# Minibinder variants against an archaeal thermal regulator

The target is the lineage-specific thermal regulator protein from Euryarchaeota, possibly a single domain of it. Its binding site combines a helical face rich in tyrosine and isoleucine with strands and a loop that carry basic side chains.

Target sequence: MPLERLKKKLTTEVLWIYILSLLSRKSMYAYEVKAEIEKNFSFAPARITSYIVLYNLEKGGYVTSEWEDSENGRPNRKYYIITDSGKKLLKEGKSFINLVVSKIG

Starting binder, 84 residues: MSFKEKLEKILRRILKFFGFDEKTIKKFEKKMEKVVNRFTRAVNKARAKVKSKKDEKDLEDLELEYMYELFKALMSAIEAYRAQ

Structure prediction before any mutation:
Amino acid sequence: MPLERLKKKLTTEVLWIYILSLLSRKSMYAYEVKAEIEKNFSFAPARITSYIVLYNLEKGGYVTSEWEDSENGRPNRKYYIITDSGKKLLKEGKSFINLVVSKIG
Amino acid sequence: MSFKEKLEKILRRILKFFGFDEKTIKKFEKKMEKVVNRFTRAVNKARAKVKSKKDEKDLEDLELEYMYELFKALMSAIEAYRAQ
């Protein structure tokens, strides 16, 4: 099943590039990330995986968050925003993928 | 399944994902008890006010928001545990 394994390796196992791609287009809440991946890229990451990757991206400085005050009954909400470091990482990731494809030929 | 049960299940799934044994998982569950109860009360209060399809959608979004907040609180607890 070489093709199925390739698809998994290039989607769920490198989820960070898809998250950065989404955040380069618009800010969003953490809980929206899974649904946006499904909508835009046609694969379904586990919710836990999406949370872990987003957490590590923020901890690494590739995304940041801004607080939005909320009304009664809701927690204060955070919007996640790509940083300049995140944009650079996205560009480098895309360049590496393009290079690999060009070398395979 | 109640929202409290959903939070407890998610909490346990995250802890198992990180490879903690049952004894350590139970320690975290006790540590997180106050947070779980607080989030449960907030969602139950919102559920009592549901009157429309829009309110049902808002409640679903609120539950997802609290699940992420639980994840963040747990990650902080895990990091503190590993630092000692």
């Amino acid at each position: 099943m070489p093709l199925e394994r390739l698809k998994k390796k290039l989607t769920t196992e490198v989820l960070w590039i898809y998250i950065l791609s989404l955040l380069s287009r618009k800010s969003m809440y953490a809980y929206e990330v899974k649904a946006e991946i499904e909508k835009n890229f046609s694969f379904a990451p586990a919710r836990i995986t999406s949370y872990i990757v987003l957490y590590n991206l923020e901890k690494g400085g590739y995304v940041t968050s801004e607080w939005e005050d909320s009304e009664n009954g809701r927690p204060n909400r955070k919007y996640y925003i790509i940083t300049d470091s995140g944009k650079k990482l996205l560009k480098e990731g895309k360049s590496f993928i393009n290079l690999v494809v060009s070398k395979i030929g | 399944m109640s929202f409290k049960e959903k939070l407890e299940k998610i909490l346990r799934r995250i802890l198992k994902f990180f490879g903690f044994d049952e004894k350590t998982i139970k320690k975290f569950e006790k540590k997180m008890e106050k947070v779980v109860n607080r989030f449960t009360r907030a969602v139950n209060k919102a559920r009592a006010k549901v009157k429309s399809k829009k309110d049902e959608k808002d409640l679903e979004d609120l539950e997802l928001e609290y699940m992420y907040e639980l994840f963040k609180a747990l990650m902080s607890a895990i990091e503190a545990y590993r630092a000692q």

Binder helix 3 makes most of the contacts, running from target Tyr31 and Arg77 past Tyr51 to Tyr55 and Lys59. Helix 1 rests on target Ile48 and Ile52. The structures and binding outcomes here are all predictions, with no affinity measurements behind them. Each trial mutates the current lead, meaning the best binder so far, and is compared with it.

## The middle of helix 3

Trial 1 makes Y68V, and computed binding goes down. Binder Tyr68 lies against target Ala30, Tyr51 and Tyr80 and hydrogen-bonds to Tyr80. With valine, the binder has no reliable modelled position, probably because so short a side chain cannot span that patch.

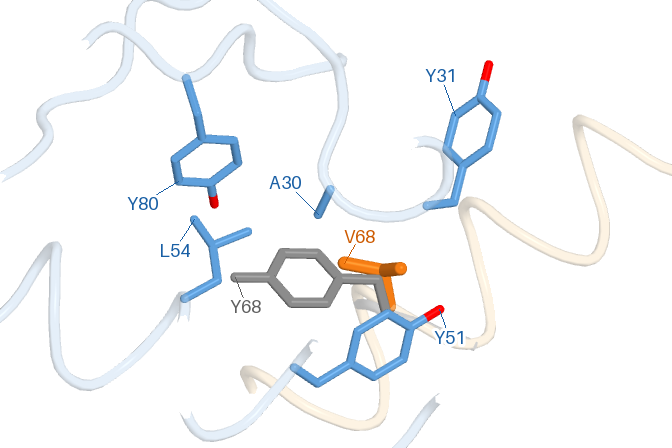
Y68V laid onto the earlier design's pose, with the old side chain gray, the new one orange, and target Ala30, Tyr51 and Tyr80 among the residues in blue. Here and below, any dashes link polar atoms that lie close in one sampled model; a bond that most other predictions lack is treated as absent in the text.

Trial 2, M67E, gives a far better predicted binder, which becomes the current lead. Methionine only grazes target Tyr51, and glutamate only grazes Tyr51 and Arg47. A negative charge near Arg47 may help, but these light contacts do not explain so large a gain, especially as binder Tyr68 loses its hydrogen bond.

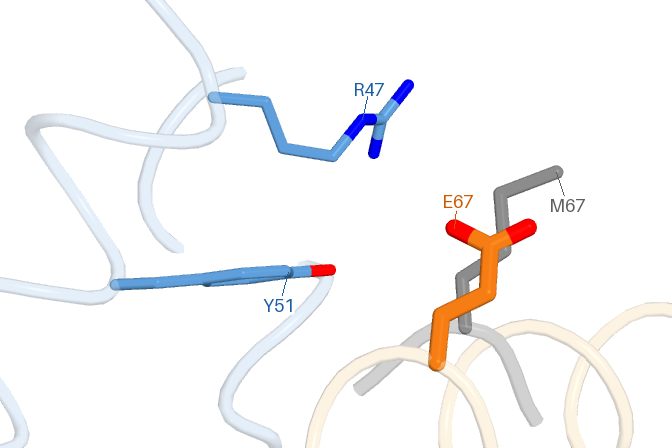
M67E beside target Arg47 and Tyr51.

With E67I + E79V in trial 3, computed binding falls sharply. In the current lead, binder Glu79 rests on target Tyr55, hydrogen-bonds to it and forms a salt bridge with Lys59. Valine can make neither polar bond, and isoleucine removes the charge near target Arg47. The variant cannot be placed with confidence, and either mutation could be responsible.

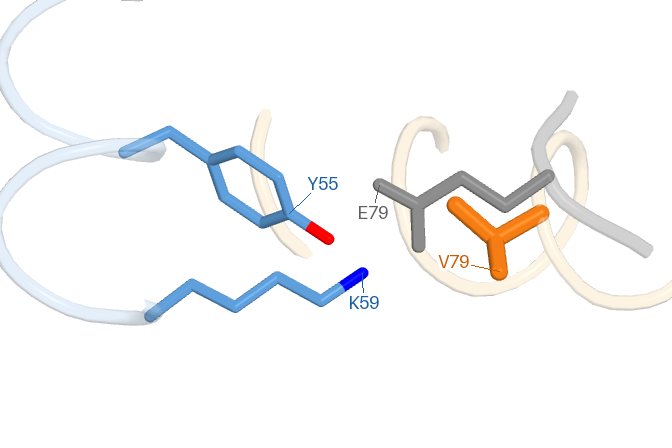
E79V with target Tyr55 and Lys59.

Trial 4 combines F18V + Y68M and yields a much poorer predicted binder. Binder Phe18 touches target Ile52, whereas valine finds no lasting partner. Binder Met68 keeps target Ala30 and Tyr51 but loses Tyr80. Both mutations remove an aromatic ring, so thinner packing is a likely cause.

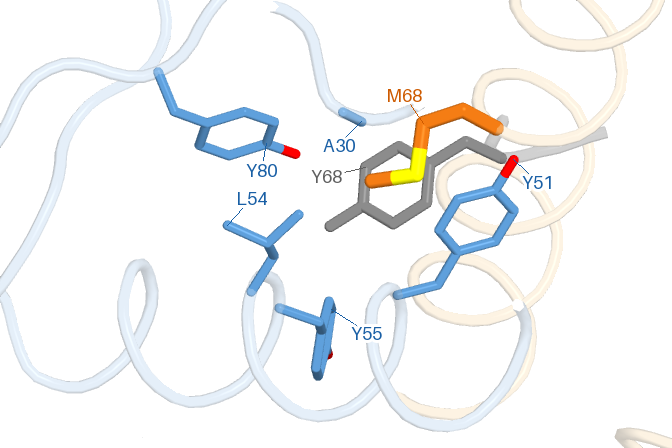
Y68M among target Ala30, Tyr51 and Tyr80.

In trial 5, L64E + S76A lowers computed binding. Binder Glu64 stays against target Tyr31, as leucine does, and adds a salt bridge to Arg47. Binder residue 76 hardly reaches target Tyr55 in either form. The new charge pair may not repay the loss of a hydrophobic side chain, though the two mutations are not separated.

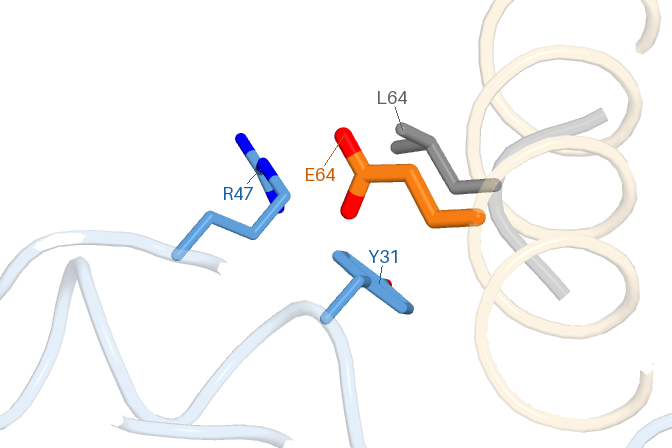
L64E near target Tyr31 and Arg47.

Trial 6, L64I + F71Y, produces a far poorer predicted binder with no dependable pose. Binder Phe71 normally sits among target Tyr51, Ile52 and Tyr55, where an added hydroxyl might be crowded or left unpaired. Isoleucine at binder position 64 branches closer to the backbone than leucine and could also fit target Tyr31 less well.

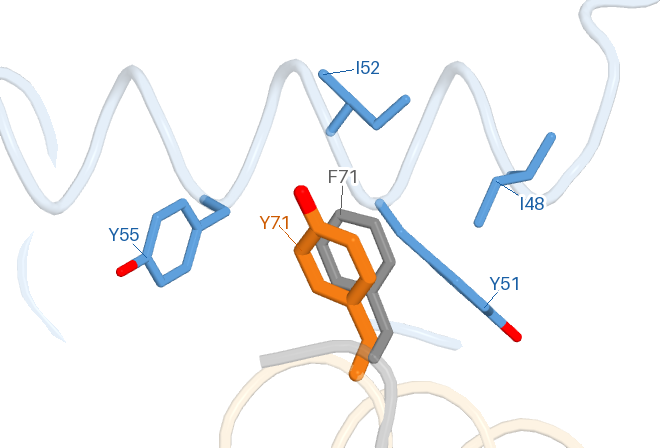
F71Y among target Ile48, Tyr51, Ile52 and Tyr55.

## The target's strands and the Tyr55 edge

Trial 7 introduces E65F + S76R, and computed binding rises strongly, so both mutations join the current lead. Binder Glu65 lies against target Arg77 alone, while phenylalanine also reaches Trp67 and Lys78. A ring plausibly suits the tryptophan and the long carbon stems of the basic residues. Binder Arg76, like serine, only skims target Tyr55. Elsewhere, binder Ala46 meets target Pro75, binder Asp55 pairs with target Arg74, and binder Tyr68 hydrogen-bonds to the backbone of target Tyr55.

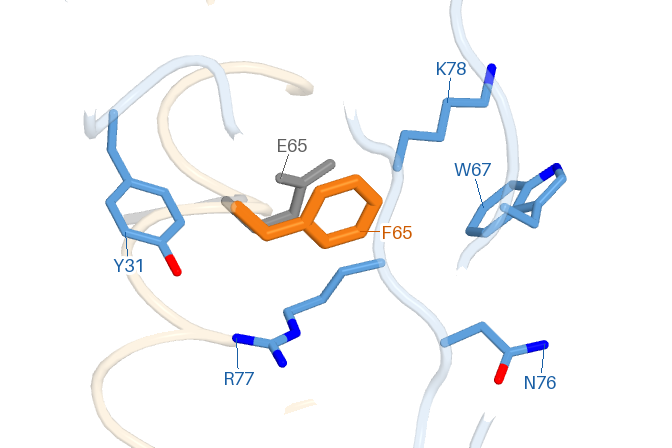
E65F beside target Trp67, Arg77 and Lys78.

Trial 8's variant, F71V + E79Q, is a poorer predicted binder. Valine keeps target Tyr51 but gives up Ile52 and Tyr55, and helix 1 loses some packing too. Glutamine trades the salt bridge with target Lys59 for a hydrogen bond and packing. The missing ring, the missing charge or both may account for the drop.

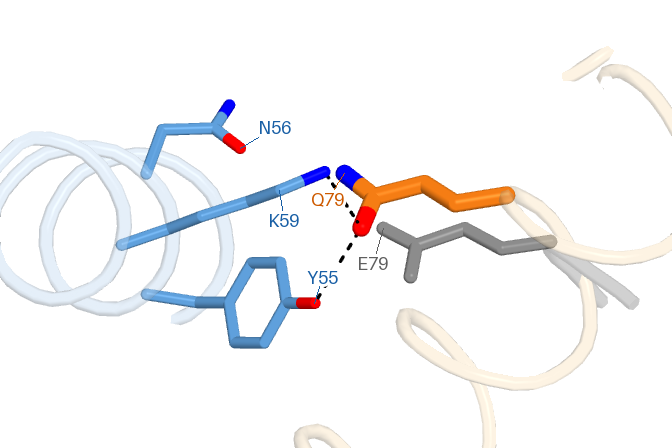
E79Q with target Tyr55, Asn56 and Lys59.

M75R, in trial 9, sends computed binding far down. Both side chains lie on target Tyr55, although the variant loses distant contacts with target Arg74 and Pro75. The local packing offers no explanation; a positive charge may be unwelcome on this part of the helix.

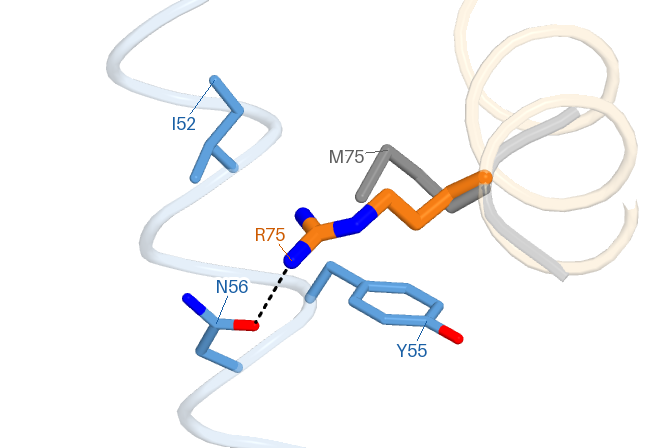
M75R near target Ile52, Tyr55 and Asn56.

Trial 10 makes F65Q, and computed binding drops. Glutamine touches target Lys78 and hydrogen-bonds to its backbone, but no longer covers Trp67 or Arg77. The three contacts gained elsewhere in trial 7 also disappear. This single mutation supports a contribution from the Phe65 ring itself.

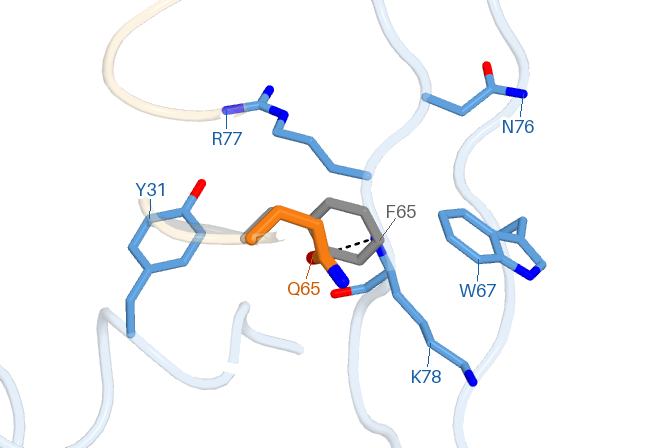
F65Q beside target Trp67, Arg77 and Lys78.

## Helix 1 and the neighbouring face of helix 3

In trial 11, F18W + D61W makes a much poorer predicted binder. Binder Trp18 meets target Ile52 as phenylalanine does. Binder Trp61 lies against target Tyr31 and Arg77 but lacks aspartate's salt bridge to Arg77. That loss, or the bulk of either tryptophan, could be the cost.

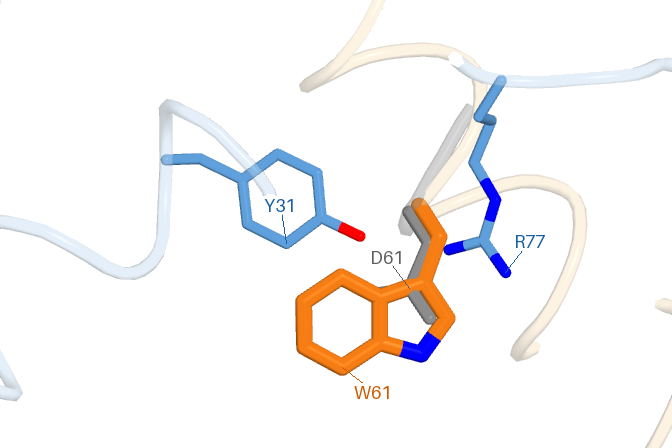
D61W with target Tyr31 and Arg77.

Trial 12, F17V, leaves computed binding about level, and the mutation is not kept. Binder Phe17 covers target Ile48 and Ile52, while valine holds neither. Binder Arg13 moves onto Ile48 and binder Glu67 hydrogen-bonds to target Tyr51, which may compensate.

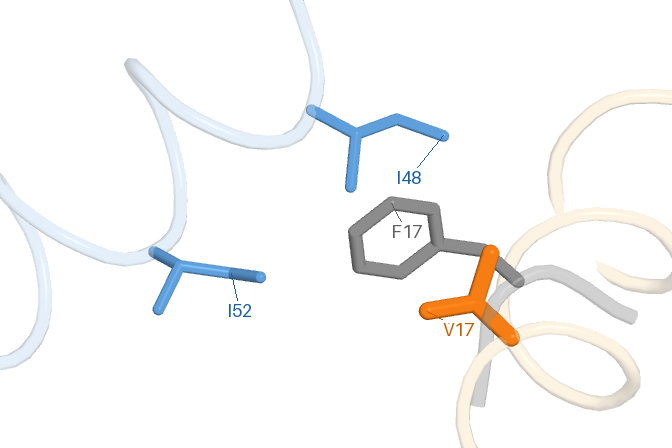
F17V near target Ile48 and Ile52.

With D61N + Y68W in trial 13, computed binding goes down steeply. Neutral Asn61 on the binder loses the salt bridge and only brushes target Tyr31 and Arg77. Tryptophan keeps the packing partners of binder Tyr68, but hydrogen-bonds to target Tyr80 instead of the Tyr55 backbone. As in trial 11, losing Asp61 is a plausible cause that is not isolated.

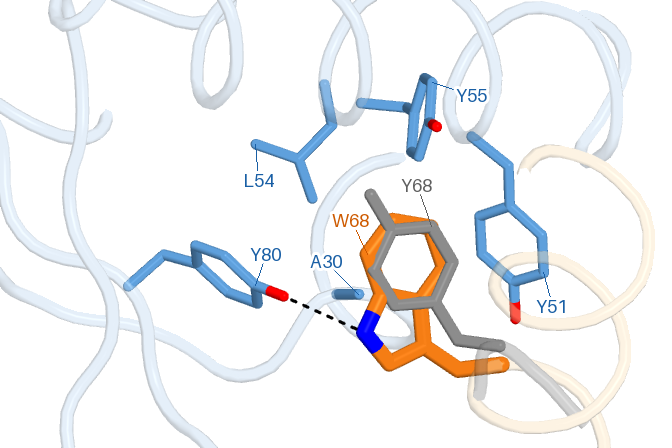
Y68W among target Ala30, Tyr51, Leu54, Tyr55 and Tyr80.

Trial 14, I10F + K54R, gives a better predicted binder that takes over as the current lead. Binder Phe10 reaches target Tyr51, whereas isoleucine has no consistent contact. Binder Arg54 remains near the like charge of target Arg74 but adds a salt bridge to target Glu71. Binder Asp55 meanwhile loses its pairing with Arg74.

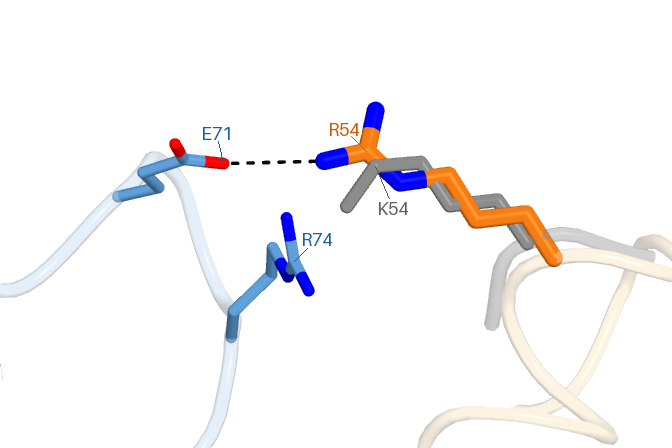
K54R beside target Glu71 and Arg74.

Trial 15 pairs F65Q + Y68F, and computed binding declines. Binder Gln65 exchanges the ring's packing for a hydrogen bond to the backbone of target Lys78. Binder Phe68 keeps tyrosine's packing but has no hydroxyl for the backbone of target Tyr55. Since F65Q alone is unfavorable in trial 10, the value of that hydroxyl remains uncertain.

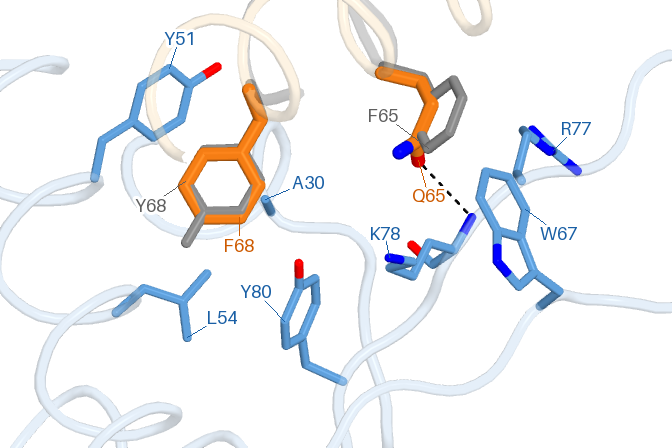
F65Q + Y68F with target Ala30, Tyr51, Trp67, Lys78 and Tyr80.

## Helix 1 over target Ile48 and Tyr51

After R13F in trial 16, computed binding is essentially unchanged, and the current lead stays. Either side chain rests on target Ile48, suggesting that arginine's carbon stem serves about as well as a ring here.

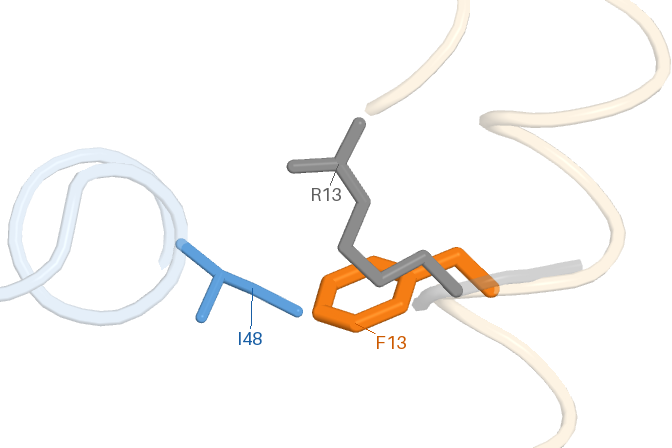
R13F next to target Ile48.

Trial 17, F10S, gives a comparable predicted binder and is not carried forward. Serine loses the contact with target Tyr51, while binder Ile14 replaces Arg13 on target Ile48. Binder Lys72 gains a salt bridge to target Glu58 as binder Glu67 loses one to target Arg47. Phe10 thus appears dispensable, which points to K54R as the likelier source of the gain in trial 14, although these shifts could mask a loss.

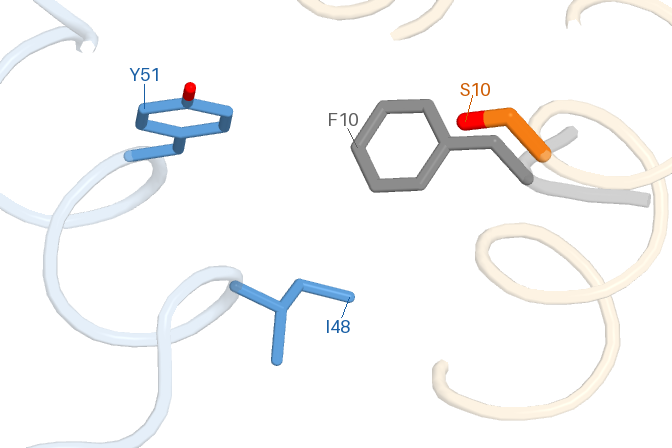
F10S near target Ile48 and Tyr51.

## The whole interface

The best design overall is that of trial 14, carrying I10F + K54R + E65F + M67E + S76R. It is a far better predicted binder than the start, and its interface is modelled with confidence.

Final sequence: MSFKEKLEKFLRRILKFFGFDEKTIKKFEKKMEKVVNRFTRAVNKARAKVKSKRDEKDLEDLELFYEYELFKALMRAIEAYRAQ

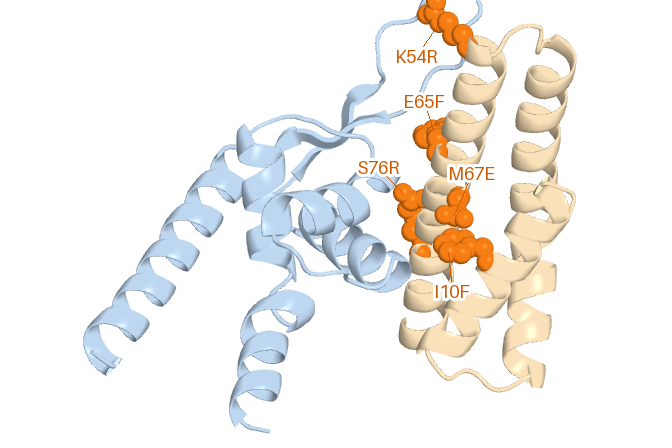
The final complex, with the target pale blue, the binder pale orange and side chains that differ from the start as orange spheres.

The predictions favor an aromatic core on binder helix 3. Phe65 covers target Trp67, Arg77 and Lys78; Tyr68 spans target Ala30, Tyr51, Leu54 and Tyr80; and Phe71 sits among target Tyr51, Ile52 and Tyr55. Beside them, they favor keeping hydrophobic Leu64 on target Tyr31 and Met75 on target Tyr55.

Around that core, they favor complementary charges, most clearly binder Glu67 near target Arg47. Binder Asp61, Glu79 and Arg54 pair with target Arg77, Lys59 and Glu71 respectively, though support for them, as for Leu64 and Phe71, comes only from combined mutations. Binder positions 10, 13 and 17 each tolerate a very different side chain.

The changes to avoid on the binder are valine at 68, arginine at 75 and glutamine or glutamate in place of Phe65. Combined mutations also caution against replacing Phe71 or removing the acids at 61 and 79.